# Reading a charged helical surface: an antibody Fv against prefoldin subunit 4

## The starting design and how it sits

The target is prefoldin subunit 4 from the red alga Galdieria, part of a chaperone that passes unfolded proteins to the chaperonin.

Target sequence: MTTAFSNYEVTAEDQQRINLFSRLVTQKVDIVEERKKLRQEKEKLEDAQLELELLDEDSEVHRRIGECYILVKQAQAMVFLNSEKETLESKLHDTEDKLEKIKAEMEELKKILYGKFGSAINLEEEDEDS

The binder is an antibody Fv, a heavy and a light variable domain that reach the target through their CDR loops. Numbering runs sequentially along each chain, not by an antibody scheme.

Starting design: VH: QVQLQESGAEVMKPGASVKISCKATGYNLKDHFMEWMKQRPGGGLEYIGEILPKKGRTYYNEKFKGKATFTADTSSNTAYMQLSSLTSEDSAVYYCAREGSQGAYWGQGTTLTVSS VL: DIELTQSPATLSVTPGDSVSLSCRASQSVSFRNHWYQQKSHEPPRLLIKYASMLMSGIPSRFSGSGSGTDFTLSINSVETEDFGMYFCGQSYSSPYTFGGGTKLEIK

Predicted structure:
Amino acid sequence: MTTAFSNYEVTAEDQQRINLFSRLVTQKVDIVEERKKLRQEKEKLEDAQLELELLDEDSEVHRRIGECYILVKQAQAMVFLNSEKETLESKLHDTEDKLEKIKAEMEELKKILYGKFGSAINLEEEDEDS
Amino acid sequence: QVQLQESGAEVMKPGASVKISCKATGYNLKDHFMEWMKQRPGGGLEYIGEILPKKGRTYYNEKFKGKATFTADTSSNTAYMQLSSLTSEDSAVYYCAREGSQGAYWGQGTTLTVSS
Amino acid sequence: DIELTQSPATLSVTPGDSVSLSCRASQSVSFRNHWYQQKSHEPPRLLIKYASMLMSGIPSRFSGSGSGTDFTLSINSVETEDFGMYFCGQSYSSPYTFGGGTKLEIK
């Protein structure tokens, strides 16, 4: 966020809105990183699912439970993977909802701050990945 | 200018379903999250969930999954919450709300009484 | 779920007193703590958003502070219209949750 105040009187309320926008940018970055991690975990599960699909349903594979491994049939491993995939998809859905709310909050602030300060303030994010 | 007008009080029997409406004026319902809350006698507030109509995205508090269903009709600028399989535990005041970075707008509340 | 614990449950004061209401979260909610006032038979009214941002139309005698887990609503020189229920709420993690409330009543 870039600001220039030489020709404007900045009120305490204006400073609060500028500070809030900065906090929202930081939260957005954190949420984008979480989404990236969840997408990587989902890809790993999908890769594991494909490998399991190549085995007979009676084949035995190791499943990790905490620090232990147990031997299970391929069919049971598929049930466990599907459950983990559903949990991960739910977390991704929640993360996308958070991101959508933050974007909406930022847009409301942009309208107010650009309306008051015009070109004297720059609230545009520096990167496409932000 | 923004207002949320909820449908009127309801008296229902156990096992029935009810649909509470929340008509938005002063803004386009499609573009904003609509939140739903429950308040039982004694004052506690519970978040039921929310809908973003333009994306068809809904979130339900796990406690209310299977109980509450959100919909929206963007042509009438009205959000809805359906409560199914009513019990006396569903007797409460229900609010719709829109909260943004600049303020919050709450409906006036819909009182639901479930009794036999 | 993030639990919000408000204290005290009831606060009895004389108009003109200054008071502070506490909201403690079971885990960090960053700056996403909000304060609401509710009078009998009315919907909640948002007073403070994002811990310290005073909403338009709310008297300047209200202020909010805190971050993380500990939040405070302050009322400088309570007026007769200030009596009622006060709730904190968090919008950091779903499901969003509310505190149990503090009743501000006349002594």

The structures are computed, and the binding outcomes are judged from them; nothing here was measured.

In the starting model, the Fv lay across two helical stretches of the target, residues 16–27 and 93–112. The surface is rich in charge. On the heavy side, Phe33 and Glu50 gathered around the target's Lys101, Arg57 paired with Asp97, Lys55 paired with Glu100, and Ser101 hydrogen-bonded to Glu108. On the light side, Phe31 and Met53 covered a greasier patch around the target's Leu20, while Arg32 and Tyr50 reached its Glu105. Each design below was made from the best design so far and compared with it.

## Across both chains: CDR-H1, CDR-H2 and the light loops

The first design combined heavy F33L, light S52Y and light Y92R. Heavy Phe33 had packed against the target's Glu100 and Lys101, the backbone of light Ser52 had hydrogen-bonded to its Gln16, and light Tyr92 had only grazed its Gln27 and Lys98. Affinity flag for this set: predicted down, and by a wide margin. The starting design was kept. The model did not settle on a trustworthy placement, so no new contacts can be read. One plausible factor is that an arginine at light 92 would face the target's Lys98 with like charge, but the three mutations were not separated.

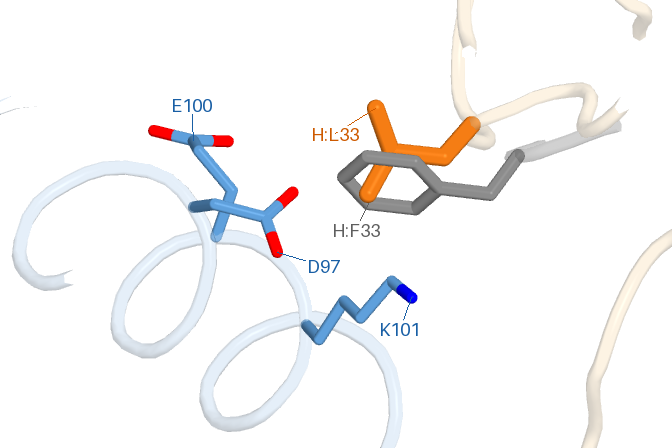
Close-up of heavy F33L, old side chain gray and new one orange, with the target's Asp97, Glu100 and Lys101 in blue. In every panel, a dashed line is a polar contact in that particular model; the discussion ignores those that don't recur across predictions.

The second design carried heavy K54D, light R32T and light Y50N. Heavy Lys54 had no steady contact. Light Arg32 had hydrogen-bonded to and packed on the target's Gln27 and formed a salt bridge with its Glu105; light Tyr50 had packed on Leu20 and hydrogen-bonded to Glu105. With these in place, the binder was predicted to bind much worse, and the starting design stayed the best. Again the placement was too uncertain to give contacts. Replacing both a positive charge and an aromatic ring with small polar groups may have hurt, though no single mutation can be blamed.

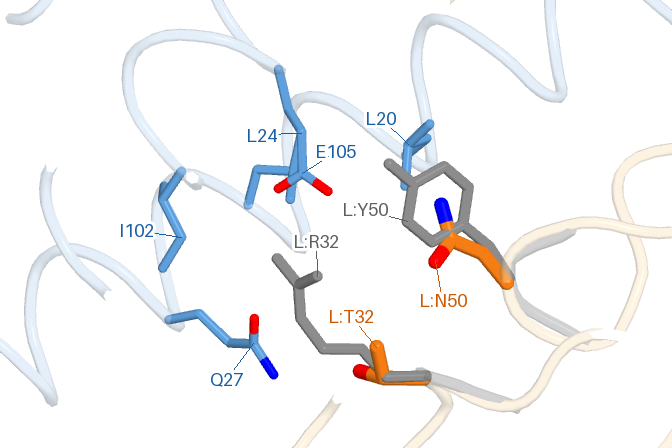
Close-up of light Y50N and R32T laid onto the earlier design's pose, with the target's Leu20, Leu24, Gln27, Ile102 and Glu105.

The third design joined heavy E50I, heavy G100S and light Y50G. Heavy Glu50 had packed on and paired with the target's Lys101, heavy Gly100 had come only marginally near Glu108, and light Tyr50 held the Leu20 and Glu105 contacts just described. The set was modelled as leaving the binder's hold far looser than in the best design so far, which was retained. Its pose, too, was unreliable. Isoleucine cannot answer the charge of the target's Lys101, a likely but unproven part of the cost.

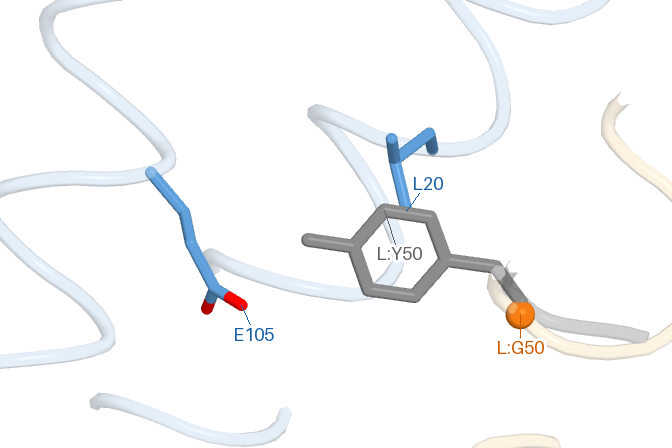
Close-up of light Y50G laid onto the earlier design's pose, with the target's Leu20 and Glu105.

## CDR-L1 beside Gln27 and Glu105

Next came a single mutation, light R32F, at the arginine that bridged the target's Gln27 and Glu105. Once it was introduced, the interaction was predicted to weaken, and the starting design was kept. Phe32 packed on the target's Gln27 and Ile102, but the hydrogen bond and salt bridge were gone. Light Tyr50 also lost its hydrogen bond to Glu105, while heavy Arg57 gained a salt bridge with Glu100. The likely reason is that an uncharged ring could not replace a positive charge beside an acidic residue.

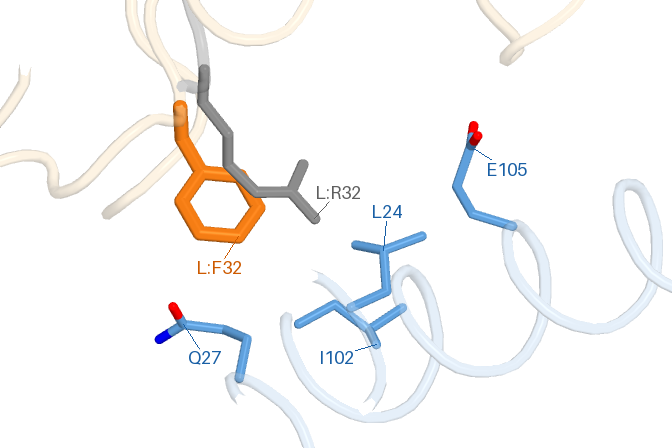
Close-up of light R32F, with the target's Leu24, Gln27, Ile102 and Glu105.

## The edges of CDR-H2, CDR-H3 and CDR-L2

The following design combined heavy L52Y, heavy T58I and light M53L. Heavy Leu52 had packed on the target's Glu100, heavy Thr58 had touched nothing steadily, and light Met53 had covered Gln16, Arg17 and Leu20. Affinity flag: flat, by prediction, so the best design did not change. Tyr52 kept its packing on Glu100 and added a hydrogen bond, Ile58 still made no steady contact, and Leu53 kept only Arg17. Gains on the heavy side may have offset losses on the light side.

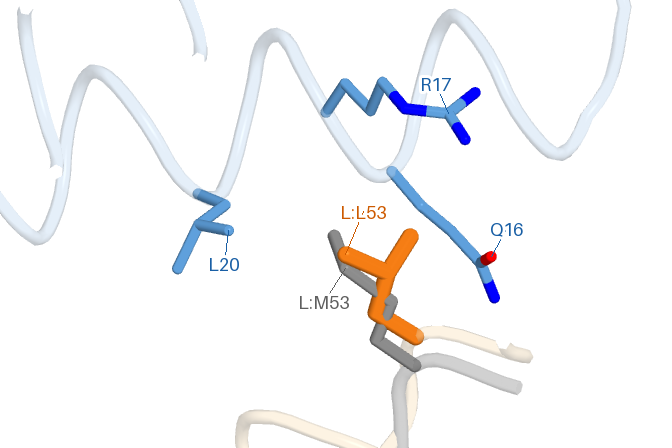
Close-up of light M53L, with the target's Gln16, Arg17 and Leu20.

Heavy G100D, light L54R and light Y96F were then tried together. The original residues had made only marginal approaches, to the target's Glu108, Gln16 and Lys101 respectively. With all three in place, the binder was predicted to bind about as well as before, and the starting design remained the reference. Asp100 packed on Glu108 despite its like charge, Arg54 found no steady partner, and Phe96 packed on Lys101. The unfavorable charge at heavy 100 may have been balanced by the other changes.

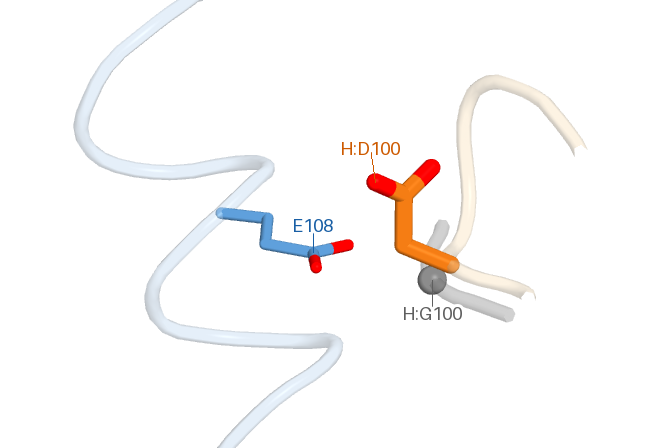
Close-up of heavy G100D, with the target's Glu108.

Light M53H was tested alone, at the methionine lying over the target's Gln16, Arg17 and Leu20. It was expected to leave the hold looser than in the best design so far, which was kept. His53 still packed on Gln16 and Leu20 but lost Arg17. Nearby, light Lys49 gained a salt bridge with Glu105 as light Arg32 lost its own. Histidine is more polar than methionine, which probably suits the patch around Leu20 less well.

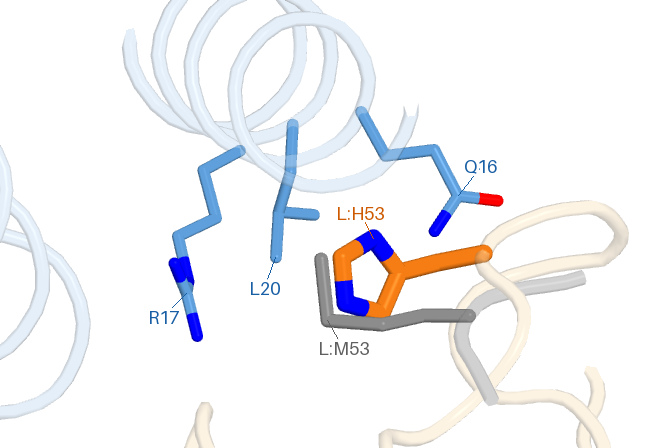
Close-up of light M53H, with the target's Gln16, Arg17 and Leu20.

Light S52A was also a single mutation. Ser52 had met the target's Gln16 through a backbone hydrogen bond, not through its side chain. Once alanine was introduced, the interaction was predicted to strengthen, and S52A was carried forward. Ala52 made only a glancing approach to Gln16 in this model, so the contacts do not explain the gain.

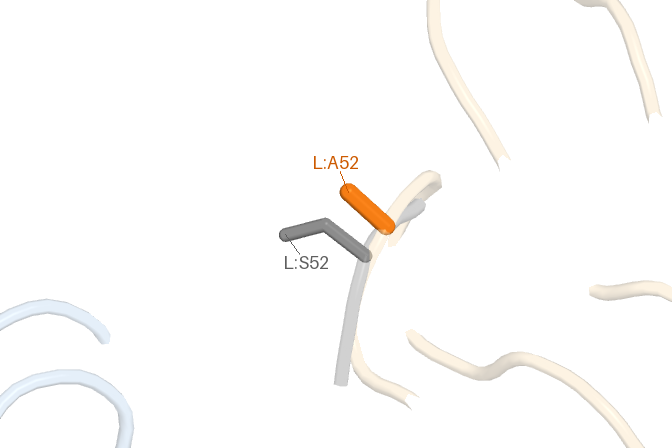
Close-up of light S52A, where no target residue lies close enough to be drawn.

## CDR-L1 and the far side of CDR-H2

Light R32F was now placed on the S52A design, where Arg32 still bonded to the target's Gln27 and paired with its Glu105. Affinity flag: predicted down. The S52A design stayed the best. Phe32 packed on Leu24, Gln27 and Ile102, more greasy contact than in the earlier test, and heavy Ser101 shifted its hydrogen bonding from Glu108 to Glu105. As before, the lost positive charge near Glu105 is the likeliest cost.

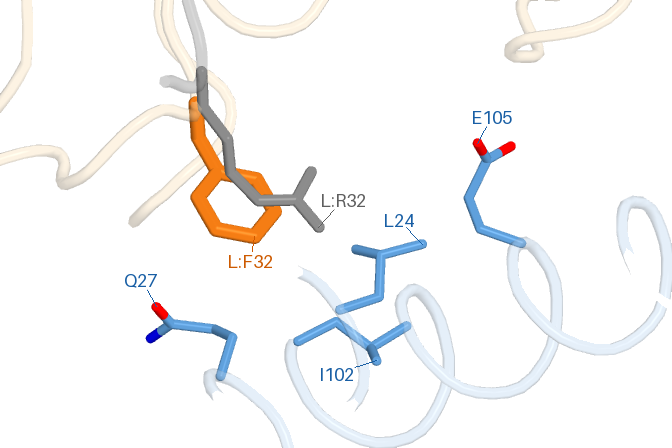
Close-up of light R32F in the S52A design, with the target's Leu24, Gln27, Ile102 and Glu105.

Heavy T58H followed, at a threonine that only brushed the target's His93. With it in place, the binder was predicted to bind about the same, and the best design was unchanged. His58 came marginally near His93 and Asp97 without a firm contact, which fits a position at the rim.

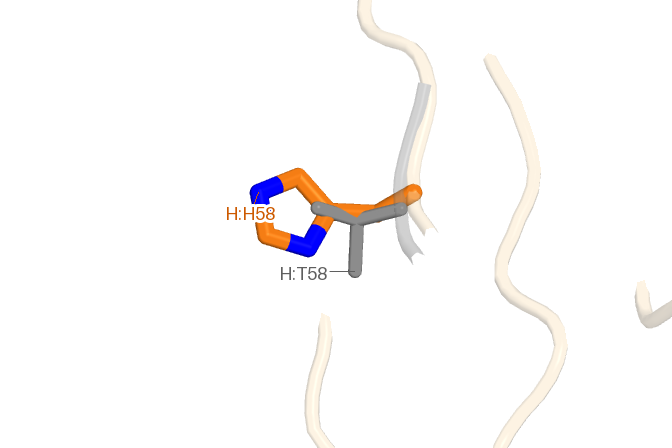
Close-up of heavy T58H, where no target residue lies close enough to be drawn.

## The centre: CDR-H3 with CDR-L2 and CDR-L3

Heavy G100E, heavy S101L and light Y50I were combined next. Heavy Gly100 had sat marginally near the target's Glu108, heavy Ser101 had packed on Glu105 and hydrogen-bonded to Glu108, and light Tyr50 had packed on Leu20 and Glu105 with a hydrogen bond to the latter. This set was modelled as leaving the hold far looser, and the S52A design was kept. Leu101 gained packing on Leu20 and Leu109, but Glu100 brought like charge to Glu108 and Ile50 lost the hydrogen bond to Glu105. More greasy contact perhaps could not repay poorer polar and charge matching; the mutations were not separated.

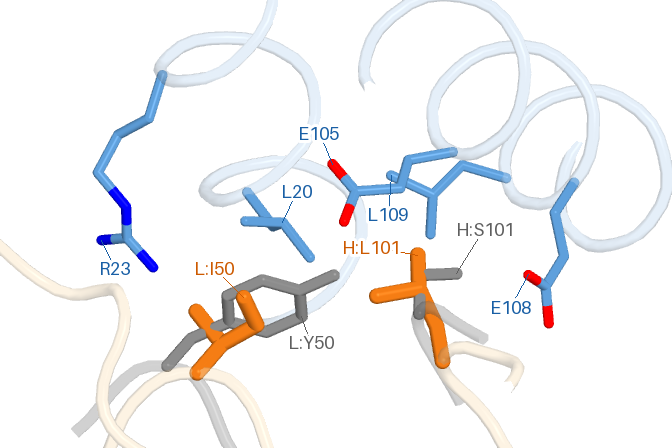
Close-up of heavy S101L and light Y50I, with the target's Leu20, Arg23, Glu105, Glu108 and Leu109.

Another design brought together heavy F33H, heavy S101W and light Y96F. Phe33 had packed on the target's Glu100 and Lys101, Ser101 held the Glu105 and Glu108 contacts above, and Tyr96 had packed on Lys101. Once these were introduced, the interaction was predicted to weaken severely, so the S52A design stood. The model gave no dependable placement. Tryptophan is far bulkier than serine and may not have fitted, but that remains a guess.

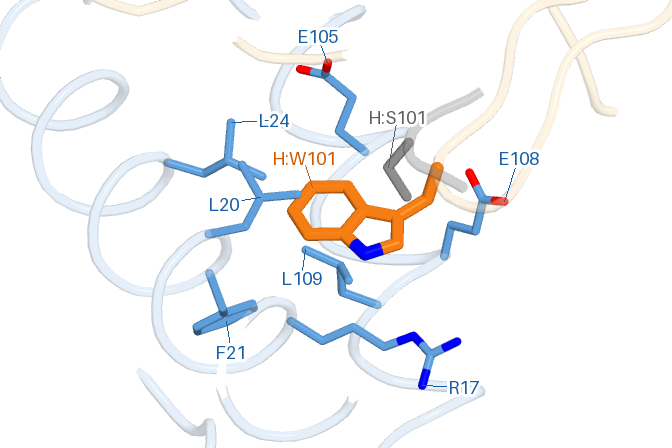
Close-up of heavy S101W laid onto the earlier design's pose, with the target's Arg17, Leu20, Phe21, Leu24, Glu105, Glu108 and Leu109.

## The acidic stretch and CDR-L3

The next design combined heavy L52Y, light R32F and light S94R. Leu52 had only skimmed the target's Glu100, Arg32 held its Gln27 and Glu105 contacts, and Ser94 had touched nothing steadily. Affinity flag: predicted up. This design became the best so far. Arg94 packed on and formed salt bridges with Asp94 and Asp97, though it also sat near Lys101 with like charge. Tyr52 packed on and hydrogen-bonded to Glu100, while Phe32 kept only Gln27. Since R32F alone was predicted to weaken this same background, the gain probably came from the other two mutations, perhaps chiefly the new charge pairing; neither was isolated.

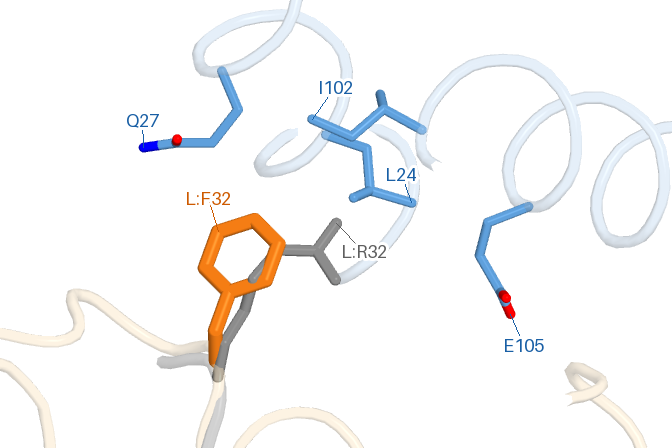
Close-up of light R32F in the design that also carries heavy L52Y and light S94R, with the target's Leu24, Gln27, Ile102 and Glu105.

Light S91T was then tried at a serine with no steady target contact. With threonine there, the binder was predicted to bind about the same, and the best design was kept. Thr91 made no steady contact either, consistent with a small, chemically similar swap away from the interface.

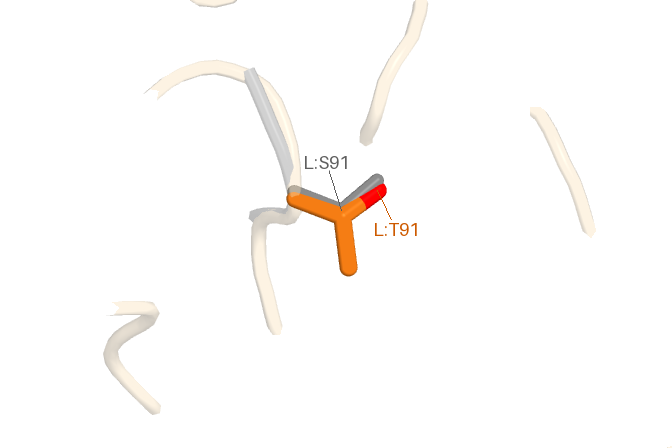
Close-up of light S91T, where no target residue lies close enough to be drawn.

## The best design and what this target wants

The overall best was the design carrying heavy L52Y with light R32F, S52A and S94R, predicted to bind better than the starting design.

Final design: VH: QVQLQESGAEVMKPGASVKISCKATGYNLKDHFMEWMKQRPGGGLEYIGEIYPKKGRTYYNEKFKGKATFTADTSSNTAYMQLSSLTSEDSAVYYCAREGSQGAYWGQGTTLTVSS VL: DIELTQSPATLSVTPGDSVSLSCRASQSVSFFNHWYQQKSHEPPRLLIKYAAMLMSGIPSRFSGSGSGTDFTLSINSVETEDFGMYFCGQSYSRPYTFGGGTKLEIK

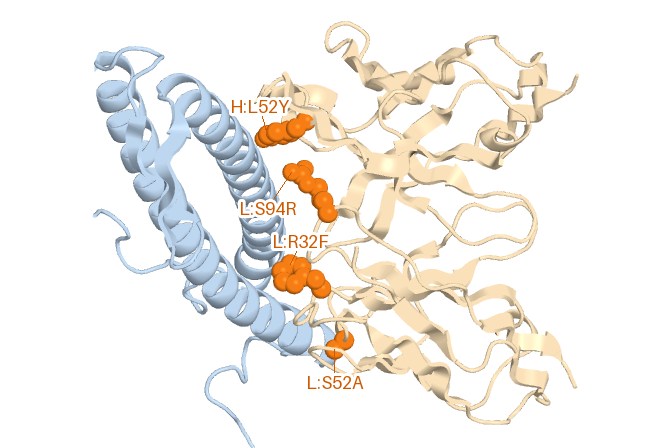
The whole final complex, target pale blue and binder pale orange, with side chains that differ from the start as orange spheres.

The predictions favor matching charge along the target's 93–108 stretch. A positive side chain at light 94 can meet Asp94 and Asp97, alongside heavy Arg57, and an acid at heavy 50 suits Lys101. At heavy 52, tyrosine can both pack on and hydrogen-bond to Glu100, though it was tested only in company. Arginine at light 32 looks preferable to phenylalanine when changed alone; the best design carries phenylalanine there, so restoring arginine is an obvious untested step.

Around Leu20, the predictions favor an unbranched, greasy methionine at light 53 over histidine, with leucine perhaps tolerated. Tyrosine at light 50 offers both a ring and a hydrogen bond; asparagine, glycine and isoleucine appeared there only in sets that fared far worse. Alanine is favored at light 52, for reasons the contacts do not show.

Keeping an aromatic ring at heavy 33 and a small polar residue at heavy 101 seems prudent, since their replacements also appeared only in failing sets. Extra acid at heavy 100, near Glu108, is best avoided: aspartate was tolerated in one set, but glutamate was part of a much weaker one. Heavy 58 and light 91 had little predicted influence, so effort is better spent elsewhere.